Q: The target is a nonstructural protein, or possibly one domain of it.

Target sequence: MIHYQFSIYDSKAGAYLPPFILPREEMAIRTFGDCINATDHQFSLHPEDYTLFRLGTWDDETARFTPEANGPHPVGNGVEFIRHQSPDYDHAAETSQDPKLETFSHEPSVLTSATGSNSTE

Starting binder sequence: SRSLRELRELARRVLRRLREKYPAFRSGRLGKSPKTAEIIRRAILEEAPDMSEEEAERFARRFFAGYLQ

Folding the sequences together gives this model.
């Protein structure tokens, strides 16, 4: 099966964050968008600093990675994933219309990083 | 001068304009070429004609760094 490899470019660091692999691009888009719109996620504080890239494909039968022909493909900048353009928009109603991301439980650590405060235990 | 919120909204409009007007930008075929940089600068000035070329360049470096590296 073909998977897709992604990374997030951090323009303040001048570097791509550790890459991650998902079966479909729409999963990366939804998860990145959730990070951009989270209350206290690093990406939500400065969305313009983060750009989602597709790096290539990974074949789980051969372990072969094939990079994008024109180099990293920019899927979108974090500013494009900001959801609230209307003052009375109901966020809960939007998430119930297409729950495909809810059925996928495998998430990379870059997209699930909440804070650095959980290391004291 | 524009607030951070206004700059973010401008960047969204510029990216939308680029994808609508340039199929090769939307598909990623342009890559990180000088042509991509020129199209981005033009789109910024079309959306914000009050910007100087220097202001548009700084805006592009801040909001389009991922497209220009």
């Amino acid at each position: 099966m073909i998977h897709y490899q992604f990374s997030i470019y951090d323009s303040k660091a001048g570097a791509y964050l550790p890459p991650f692999i998902l079966p479909r691009e729409e999963m990366a888009i939804r998860t990145f968008g959730d990070c951009i719109n989270a209350t206290d996620h690093q990406f939500s504080l400065h969305p313009e600093d983060y750009t989602l890239f597709r790096l290539g494909t990974w074949d789980d039968e051969t372990a072969r990675f094939t990079p994008e022909a024109n180099g990293p493909h920019p899927v979108g900048n974090g500013v494009e994933f900001i959801r609230h353009q209307s003052p009375d928009y109901d966020h809960a109603a939007e998430t119930s219309q297409d729950p495909k991301l809810e059925t996928f439980s495998h998430e990379p650590s870059v997209l699930t990083s909440a804070t650095g405060s959980n290391s004291t235990e | 001068s524009r607030s951070l919120r206004e700059l973010r909204e401008l960047a969204r409009r510029v990216l939308r304009r680029l994808r609508e007007k340039y199929p090769a930008f939307r598909s990623g075929r342009l890559g990180k070429s000088p042509k991509t940089a020129e199209i981005i600068r033009r789109a910024i000035l079309e959306e914000a004609p009050d910007m100087s070329e220097e202001e548009a360049e700084r805006f592009a470096r801040r909001f389009f760094a991922g497209y220009l590296q």

All structures and outcomes here are computed predictions, and none comes from an experiment.

What does R12E/R62F do to the binder?

A: The predicted effect is strongly negative, and the binder can no longer be placed with confidence. In its first helix, Arg12 lay against the target's Val79 and Glu80 and hydrogen-bonded to the backbone of Val79 and Ile82. In the fourth, Arg62 formed a salt bridge with the target's Glu48. Glutamate cannot donate those hydrogen bonds and phenylalanine has no charge, so either edit could be responsible. The starting design remains the template, the best so far and the base for further edits.

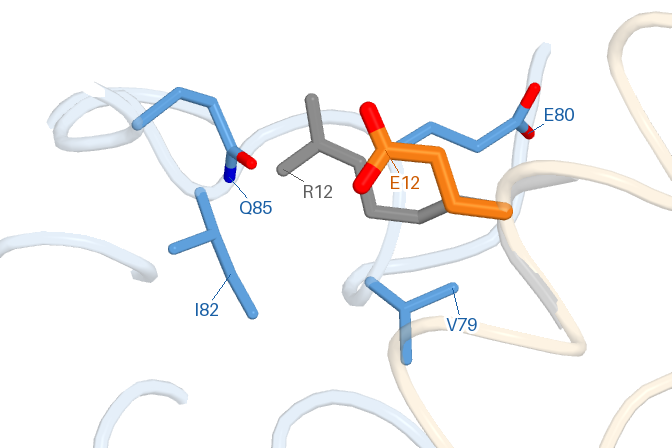
R12E overlaid on the template's pose near the target's Val79, Glu80 and Ile82, with the old side chain gray, the new one orange and target residues blue. Only one of the repeated predictions is pictured each time, with dashes for its possible hydrogen bonds; only those that persist from model to model count as bonds in the text.

Q: What about L4N/A65L?

A: This has a large negative predicted effect, with no reliable binding pose. Leu4 only grazed the target's Glu48, and Ala65 its Tyr9 and Ser11, so the contacts explain little. Asparagine is a poor helix former and might unsettle the first helix.

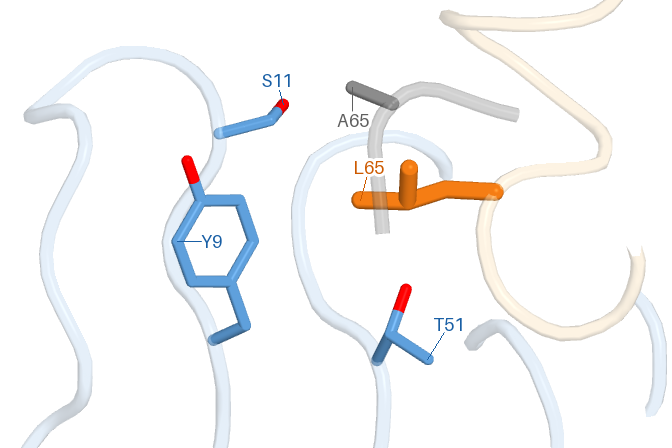
A65L beside the target's Tyr9, Ser11 and Thr51.

Q: And S27V/Y67W?

A: The predicted effect is sharply negative. In the fourth helix, Tyr67 rested on the target's Thr51 and Pro74 and hydrogen-bonded to its Asn77 backbone. Tryptophan lies against Pro74, Gly76 and Asn77, giving up Thr51 and that bond, perhaps because the larger ring fits differently. In the second helix, Val27 gains a backbone hydrogen bond with the target's His73, which serine only brushed.

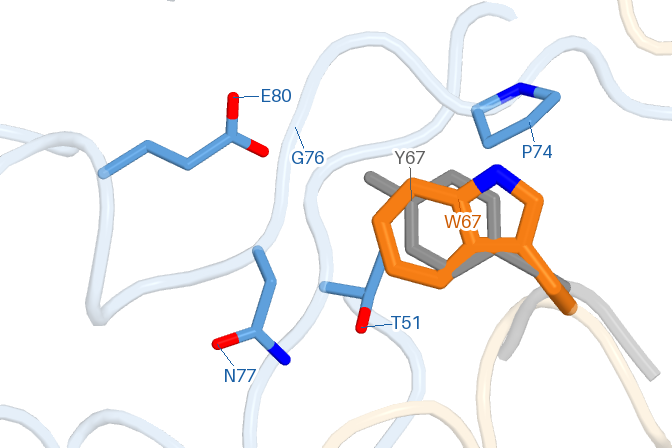
Y67W among the target's Thr51, Pro74, Gly76 and Asn77.

Q: How does R8H/R62D fare?

A: Its predicted effect is strongly negative, leaving the pose uncertain. Arg8, in the first helix, formed a salt bridge with the target's Glu48, hydrogen-bonded to its Leu45 backbone and lay along Pro47 and Val79. Histidine is shorter and mostly neutral, while Asp62 would put a negative charge beside Glu48. Losing both arginines near that acid is a plausible cause.

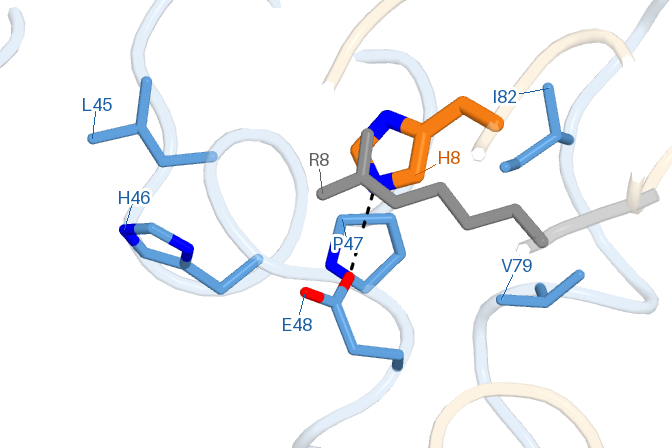
R8H near the target's Leu45, Pro47, Glu48 and Val79.

Q: What happens with K32R/F63A?

A: A large negative effect is predicted, and no dependable pose emerges. The binder's loop residue Lys32 hardly met the target's Tyr16 and Phe53, and arginine keeps its charge. Phe63, in the fourth helix, covered the target's Glu48 and Val79, so removing its ring seems the likelier culprit.

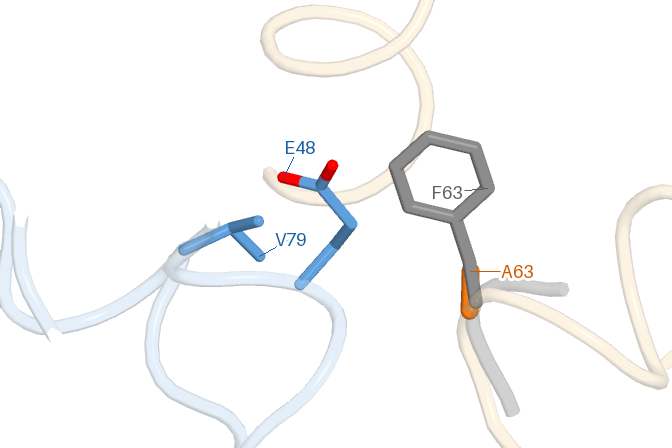
F63A overlaid on the template's pose, by the target's Glu48 and Val79.

Q: And K32Y/Y67I?

A: Here too the predicted effect is heavily negative, with the binder's placement unresolved. Isoleucine lacks the ring and hydroxyl that Tyr67 presented to the target's Thr51, Pro74 and Asn77, while Tyr32 replaces a flexible, charged loop residue with a ring. Which matters more is unclear.

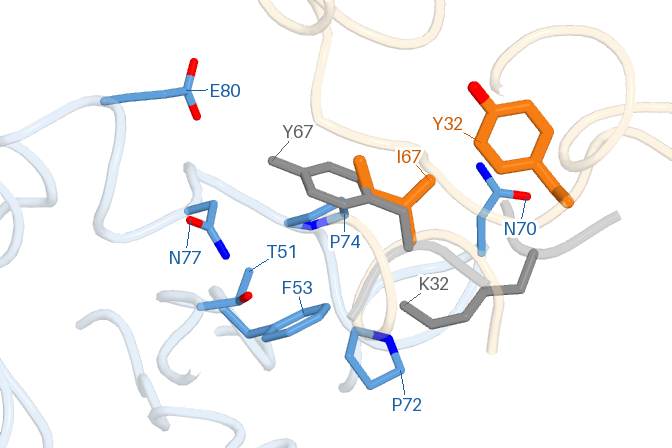
Y67I and K32Y overlaid on the template's pose, near the target's Thr51, Phe53, Pro74 and Asn77.

Q: What comes of L15F/A65L?

A: The predicted effect is positive, and this design becomes the template. In the first helix, Leu15 touched only the target's Glu80, whereas phenylalanine spans Asn77, Val79 and Glu80. Leu65 now nestles against the target's Tyr9 and Ser11. Elsewhere, Phe63 gains a backbone hydrogen bond with the target's Asn77, and Gln69 stops resting on its Tyr16. Both larger side chains probably bury more surface. A65L also appeared with L4N, which casts suspicion on Asn4 in that earlier design.

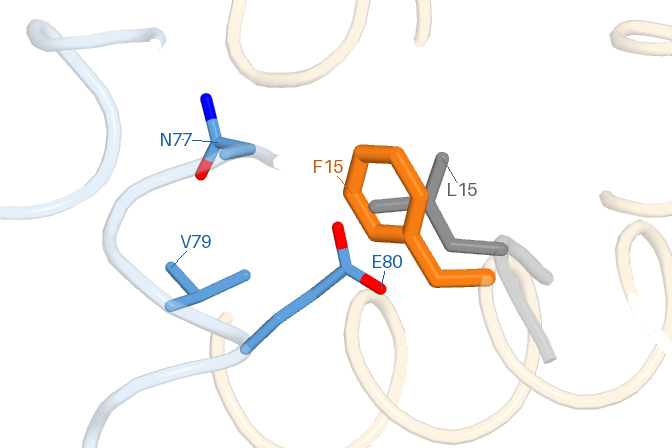
L15F beside the target's Asn77, Val79 and Glu80.

Q: What about F15L/L65S?

A: The predicted effect is strongly negative. Leu15 again reaches only the target's Glu80, and the bond between Phe63 and the target's Asn77 disappears. Ser65 hydrogen-bonds to the target's Ser11 but gives up leucine's packing there and on Tyr9. The polar contact apparently cannot repay the surface lost at both sites.

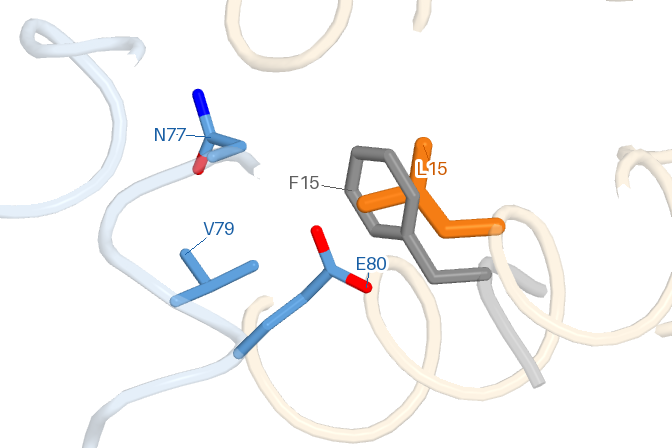
F15L near the target's Asn77, Val79 and Glu80.

Q: How does F15Y/R29P compare?

A: It has a negative predicted effect. Tyr15 covers the same target residues as phenylalanine, and Pro29, in a binder loop, meets the target's Asn70 where arginine had no lasting contact. Phe63 loses its bond with the target's Asn77. The added hydroxyl or a stiffer loop could be at fault, but the contacts do not settle it.

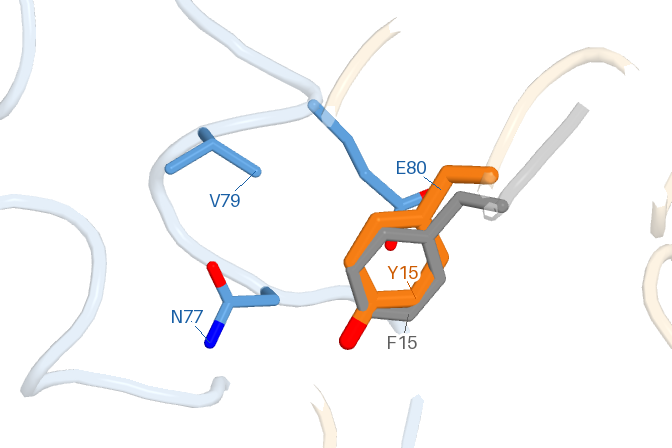
F15Y alongside the target's Asn77, Val79 and Glu80.

Q: What does R8K/G66L do?

A: Its predicted effect is large and negative, with no trustworthy pose. Lysine keeps the charge of Arg8 but may not engage the target's Glu48 and Leu45 backbone together, as arginine's broad tip can. Gly66, in the fourth helix, just skimmed the target's Tyr9 and Phe53, and leucine might not fit there.

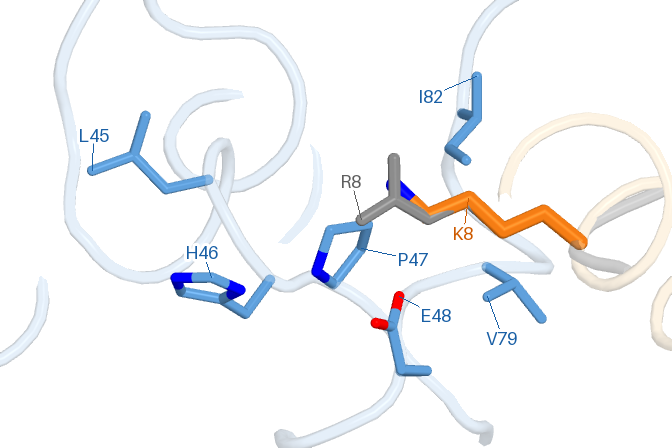
R8K overlaid on the template's pose, near the target's Leu45, Pro47 and Glu48.

Q: And L4R/R12M?

A: The prediction shows a strongly negative effect and leaves the binding mode in doubt. Methionine could still lie against the target's Val79, but cannot donate the hydrogen bonds Arg12 made to the backbone there and at Ile82. Arg4 also replaces a leucine at the fringe of the interface, so the blame cannot be assigned.

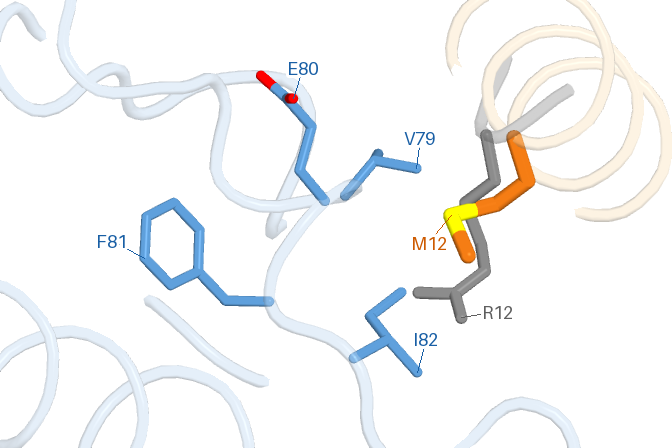
R12M near the target's Val79, Glu80 and Ile82.

Q: What is the result of A11N/F63N?

A: A steeply negative predicted effect, without a well-defined complex. Ala11, in the first helix, sat at the edge of the target's Val79, while Phe63 covered that valine and Glu48. Both edits bring polar amides toward a nonpolar side chain, probably a poor match.

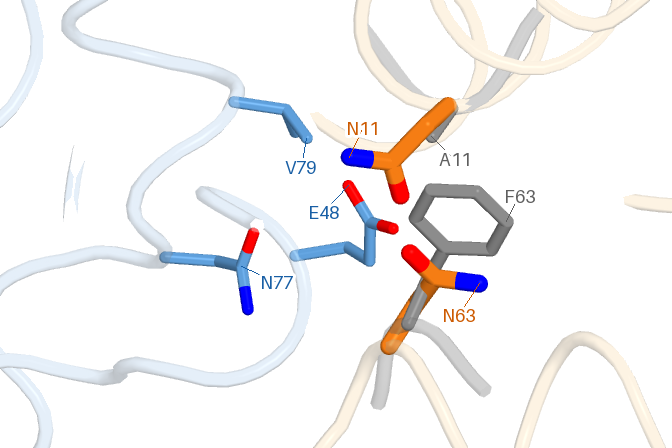
F63N and A11N overlaid on the template's pose, by the target's Glu48, Asn77 and Val79.

Q: And R12T/R62N?

A: The predicted effect is very negative, and the pose is again unreliable. In this template Arg62 forms salt bridges with the target's Glu48 and Asp49, despite the target's like-charged Lys12 nearby. Neutral asparagine cannot replace them. Threonine is probably too short to reach the target backbone that Arg12 bonded to.

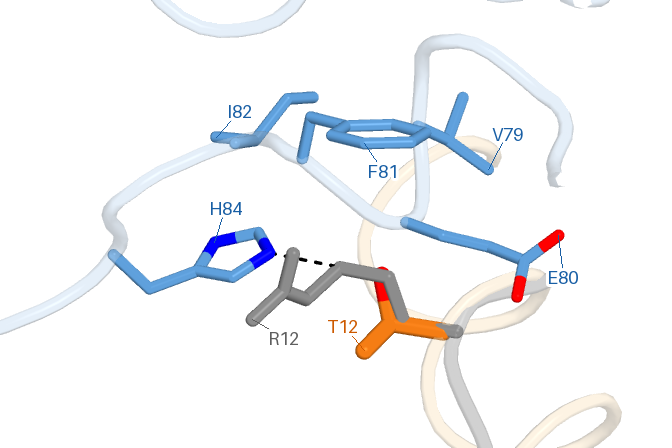
R12T near the target's Val79, Glu80 and Ile82.

Q: How does F15I/S27N turn out?

A: Negative, in predicted effect. Ile15 keeps the target's Glu80 but loses Asn77 and Val79, and the bond from Phe63 to Asn77 goes too. Asn27 retains the backbone bond that Ser27 makes with the target's His73 in this template. The binder's Arg12, Arg19 and Arg29 gain contacts with the target's Glu80, Val75 backbone and Asn70, respectively, but these seemingly do not offset the missing ring.

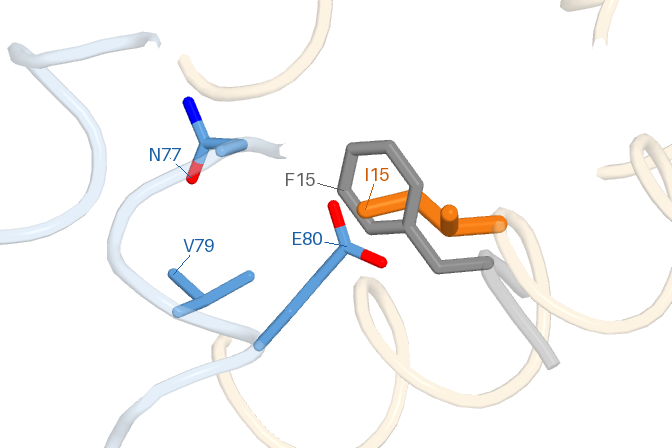
F15I by the target's Asn77, Val79 and Glu80.

Q: What about E9L/Y67V?

A: This pair has a positive predicted effect and is carried forward as the template. In the first helix, Glu9 had no stable contact, while leucine reaches the target's Gln85. Tyr67 had been resting only on the target's Pro74, and valine sits against Thr51 and Asn77 instead. Arg12 loses its bond to the target's Val79, Phe63 its bond to Asn77, and Leu65 its contact with Ser11. A closer fit at position 67 or removing an acid near an acidic surface could outweigh those losses.

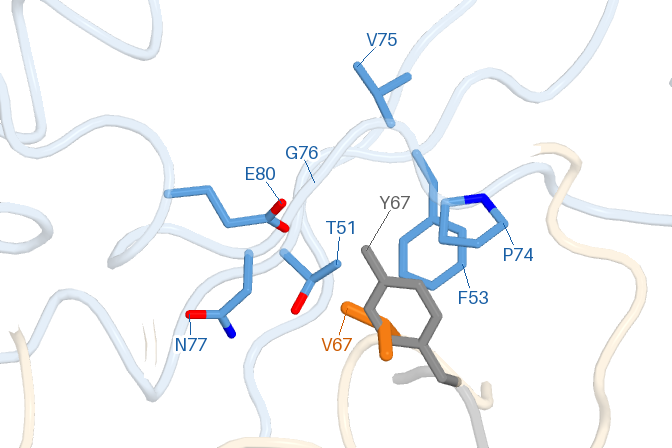
Y67V among the target's Thr51, Pro74 and Asn77.

Q: What does F15R/V67F do?

A: The effect is predicted to be strongly negative, with no convincing placement. Arg15 might pair with the target's Glu80, but it removes the ring that also covered Asn77 and Val79. Phe67 may be too bulky where valine met the target's Thr51 and Asn77.

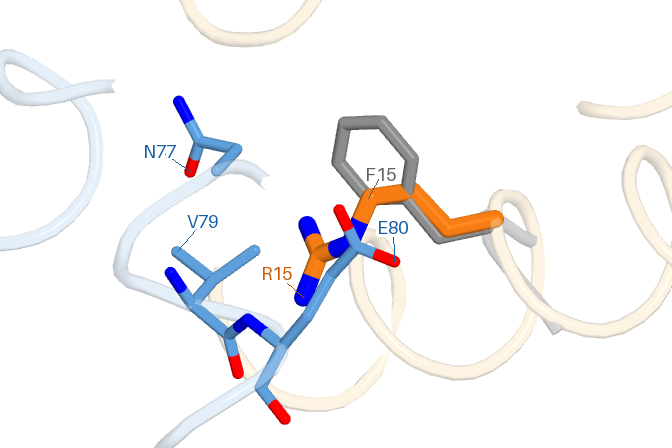
F15R overlaid on the template's pose, near the target's Asn77, Val79 and Glu80.

Q: And R12K/R26Q?

A: The predicted effect is positive, making this the new template. The binder's Lys12 keeps arginine's hydrogen bond to the target's Ile82 backbone and leans on Glu80 instead of Val79. Arg8 gains contact with that same Ile82. In the second helix, Gln26 only grazes the target's His73, as arginine did. The visible changes center on the first helix, though neither edit appears alone.

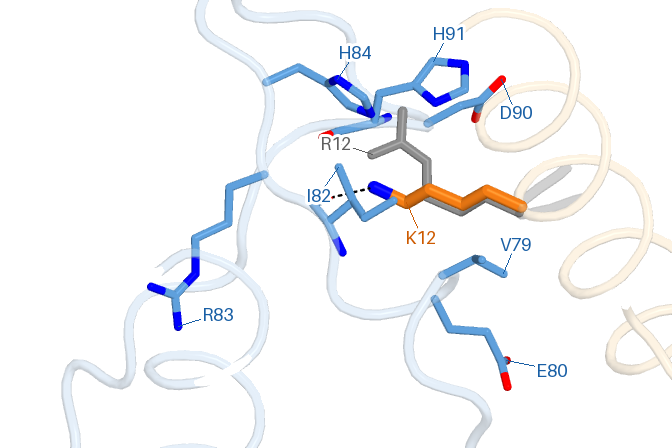
R12K near the target's Val79, Glu80 and Ile82.

Q: How does F15L/V67Y fare?

A: Its predicted effect is large and negative. Leu15 loses the target's Asn77 and Val79, and Arg62 loses its salt bridge with the target's Asp49. Tyr67 keeps valine's contact with Asn77, adding a bond to its backbone and contact with Pro74, while Leu65 regains the target's Ser11. More contacts in one place evidently need not improve the whole.

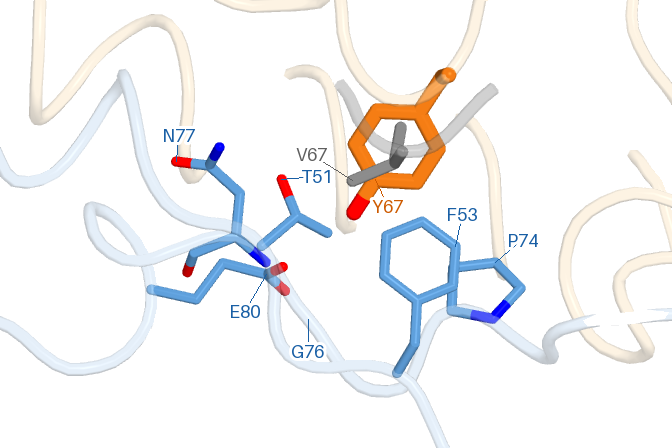
V67Y near the target's Thr51, Pro74 and Asn77.

Q: And F15L/R29K?

A: Strongly negative is the predicted effect, and the complex cannot be modelled with confidence. Arg29 scarcely reached the target's Asn70, and lysine preserves its charge. That points to the loss of the Phe15 ring from the target's Asn77, Val79 and Glu80.

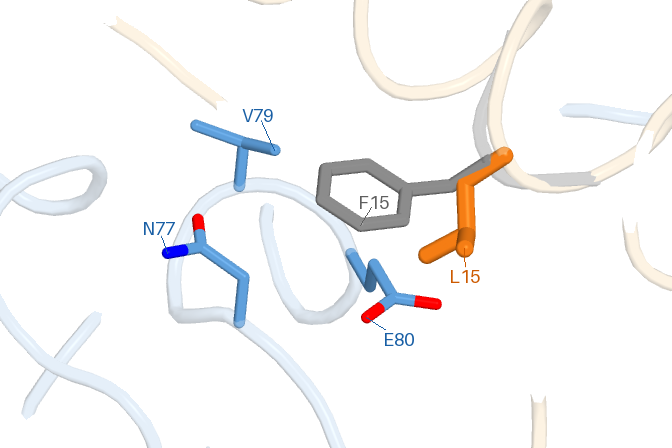
F15L overlaid on the template's pose, by the target's Asn77, Val79 and Glu80.

Q: Which design is best overall?

A: The template carrying E9L/R12K/L15F/R26Q/A65L/Y67V. Its predicted binding is far better than the start's, and its interface is modelled with confidence.

Final sequence: SRSLRELRLLAKRVFRRLREKYPAFQSGRLGKSPKTAEIIRRAILEEAPDMSEEEAERFARRFFLGVLQ

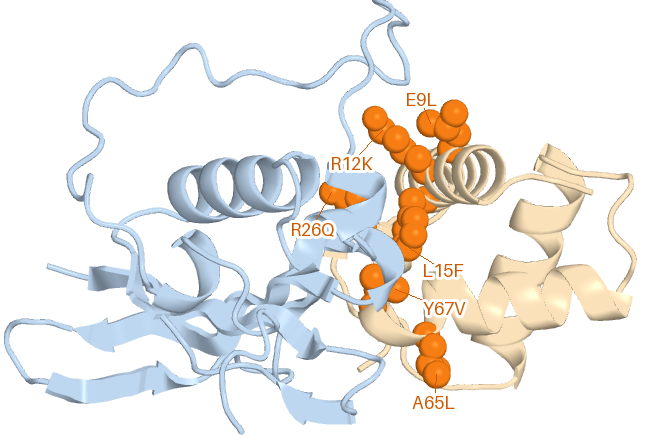
The final complex, with the target pale blue, the binder pale orange and side chains that differ from the start as orange spheres.

Q: What does this target want from a binder?

A: The predictions favor nonpolar cover around the target's Val79, flanked by positive charges, although paired edits leave each residue's share uncertain. On the binder, that means phenylalanine at 15 and 63, arginine at 8 and 62 facing the target's Glu48 and Asp49, and Arg19 paired with its Glu80. Position 12 appears to need a long hydrogen-bond donor, lysine or arginine, that reaches the target's Ile82 backbone.

At the edges, the favored design has Val67 against the target's Asn77, Leu9 now against its His84, and leucine at 65. Ser27 and Gln69 hydrogen-bond to the target's His73 and Tyr9.

The predictions disfavor designs that replace either phenylalanine, put acidic or neutral residues at 12 or 62, shorten Arg8, or return a ring to position 67 once valine is there. Even lightly touching positions such as Leu4 and Gly66 deserve care, since every design that changes them is predicted to fare far worse.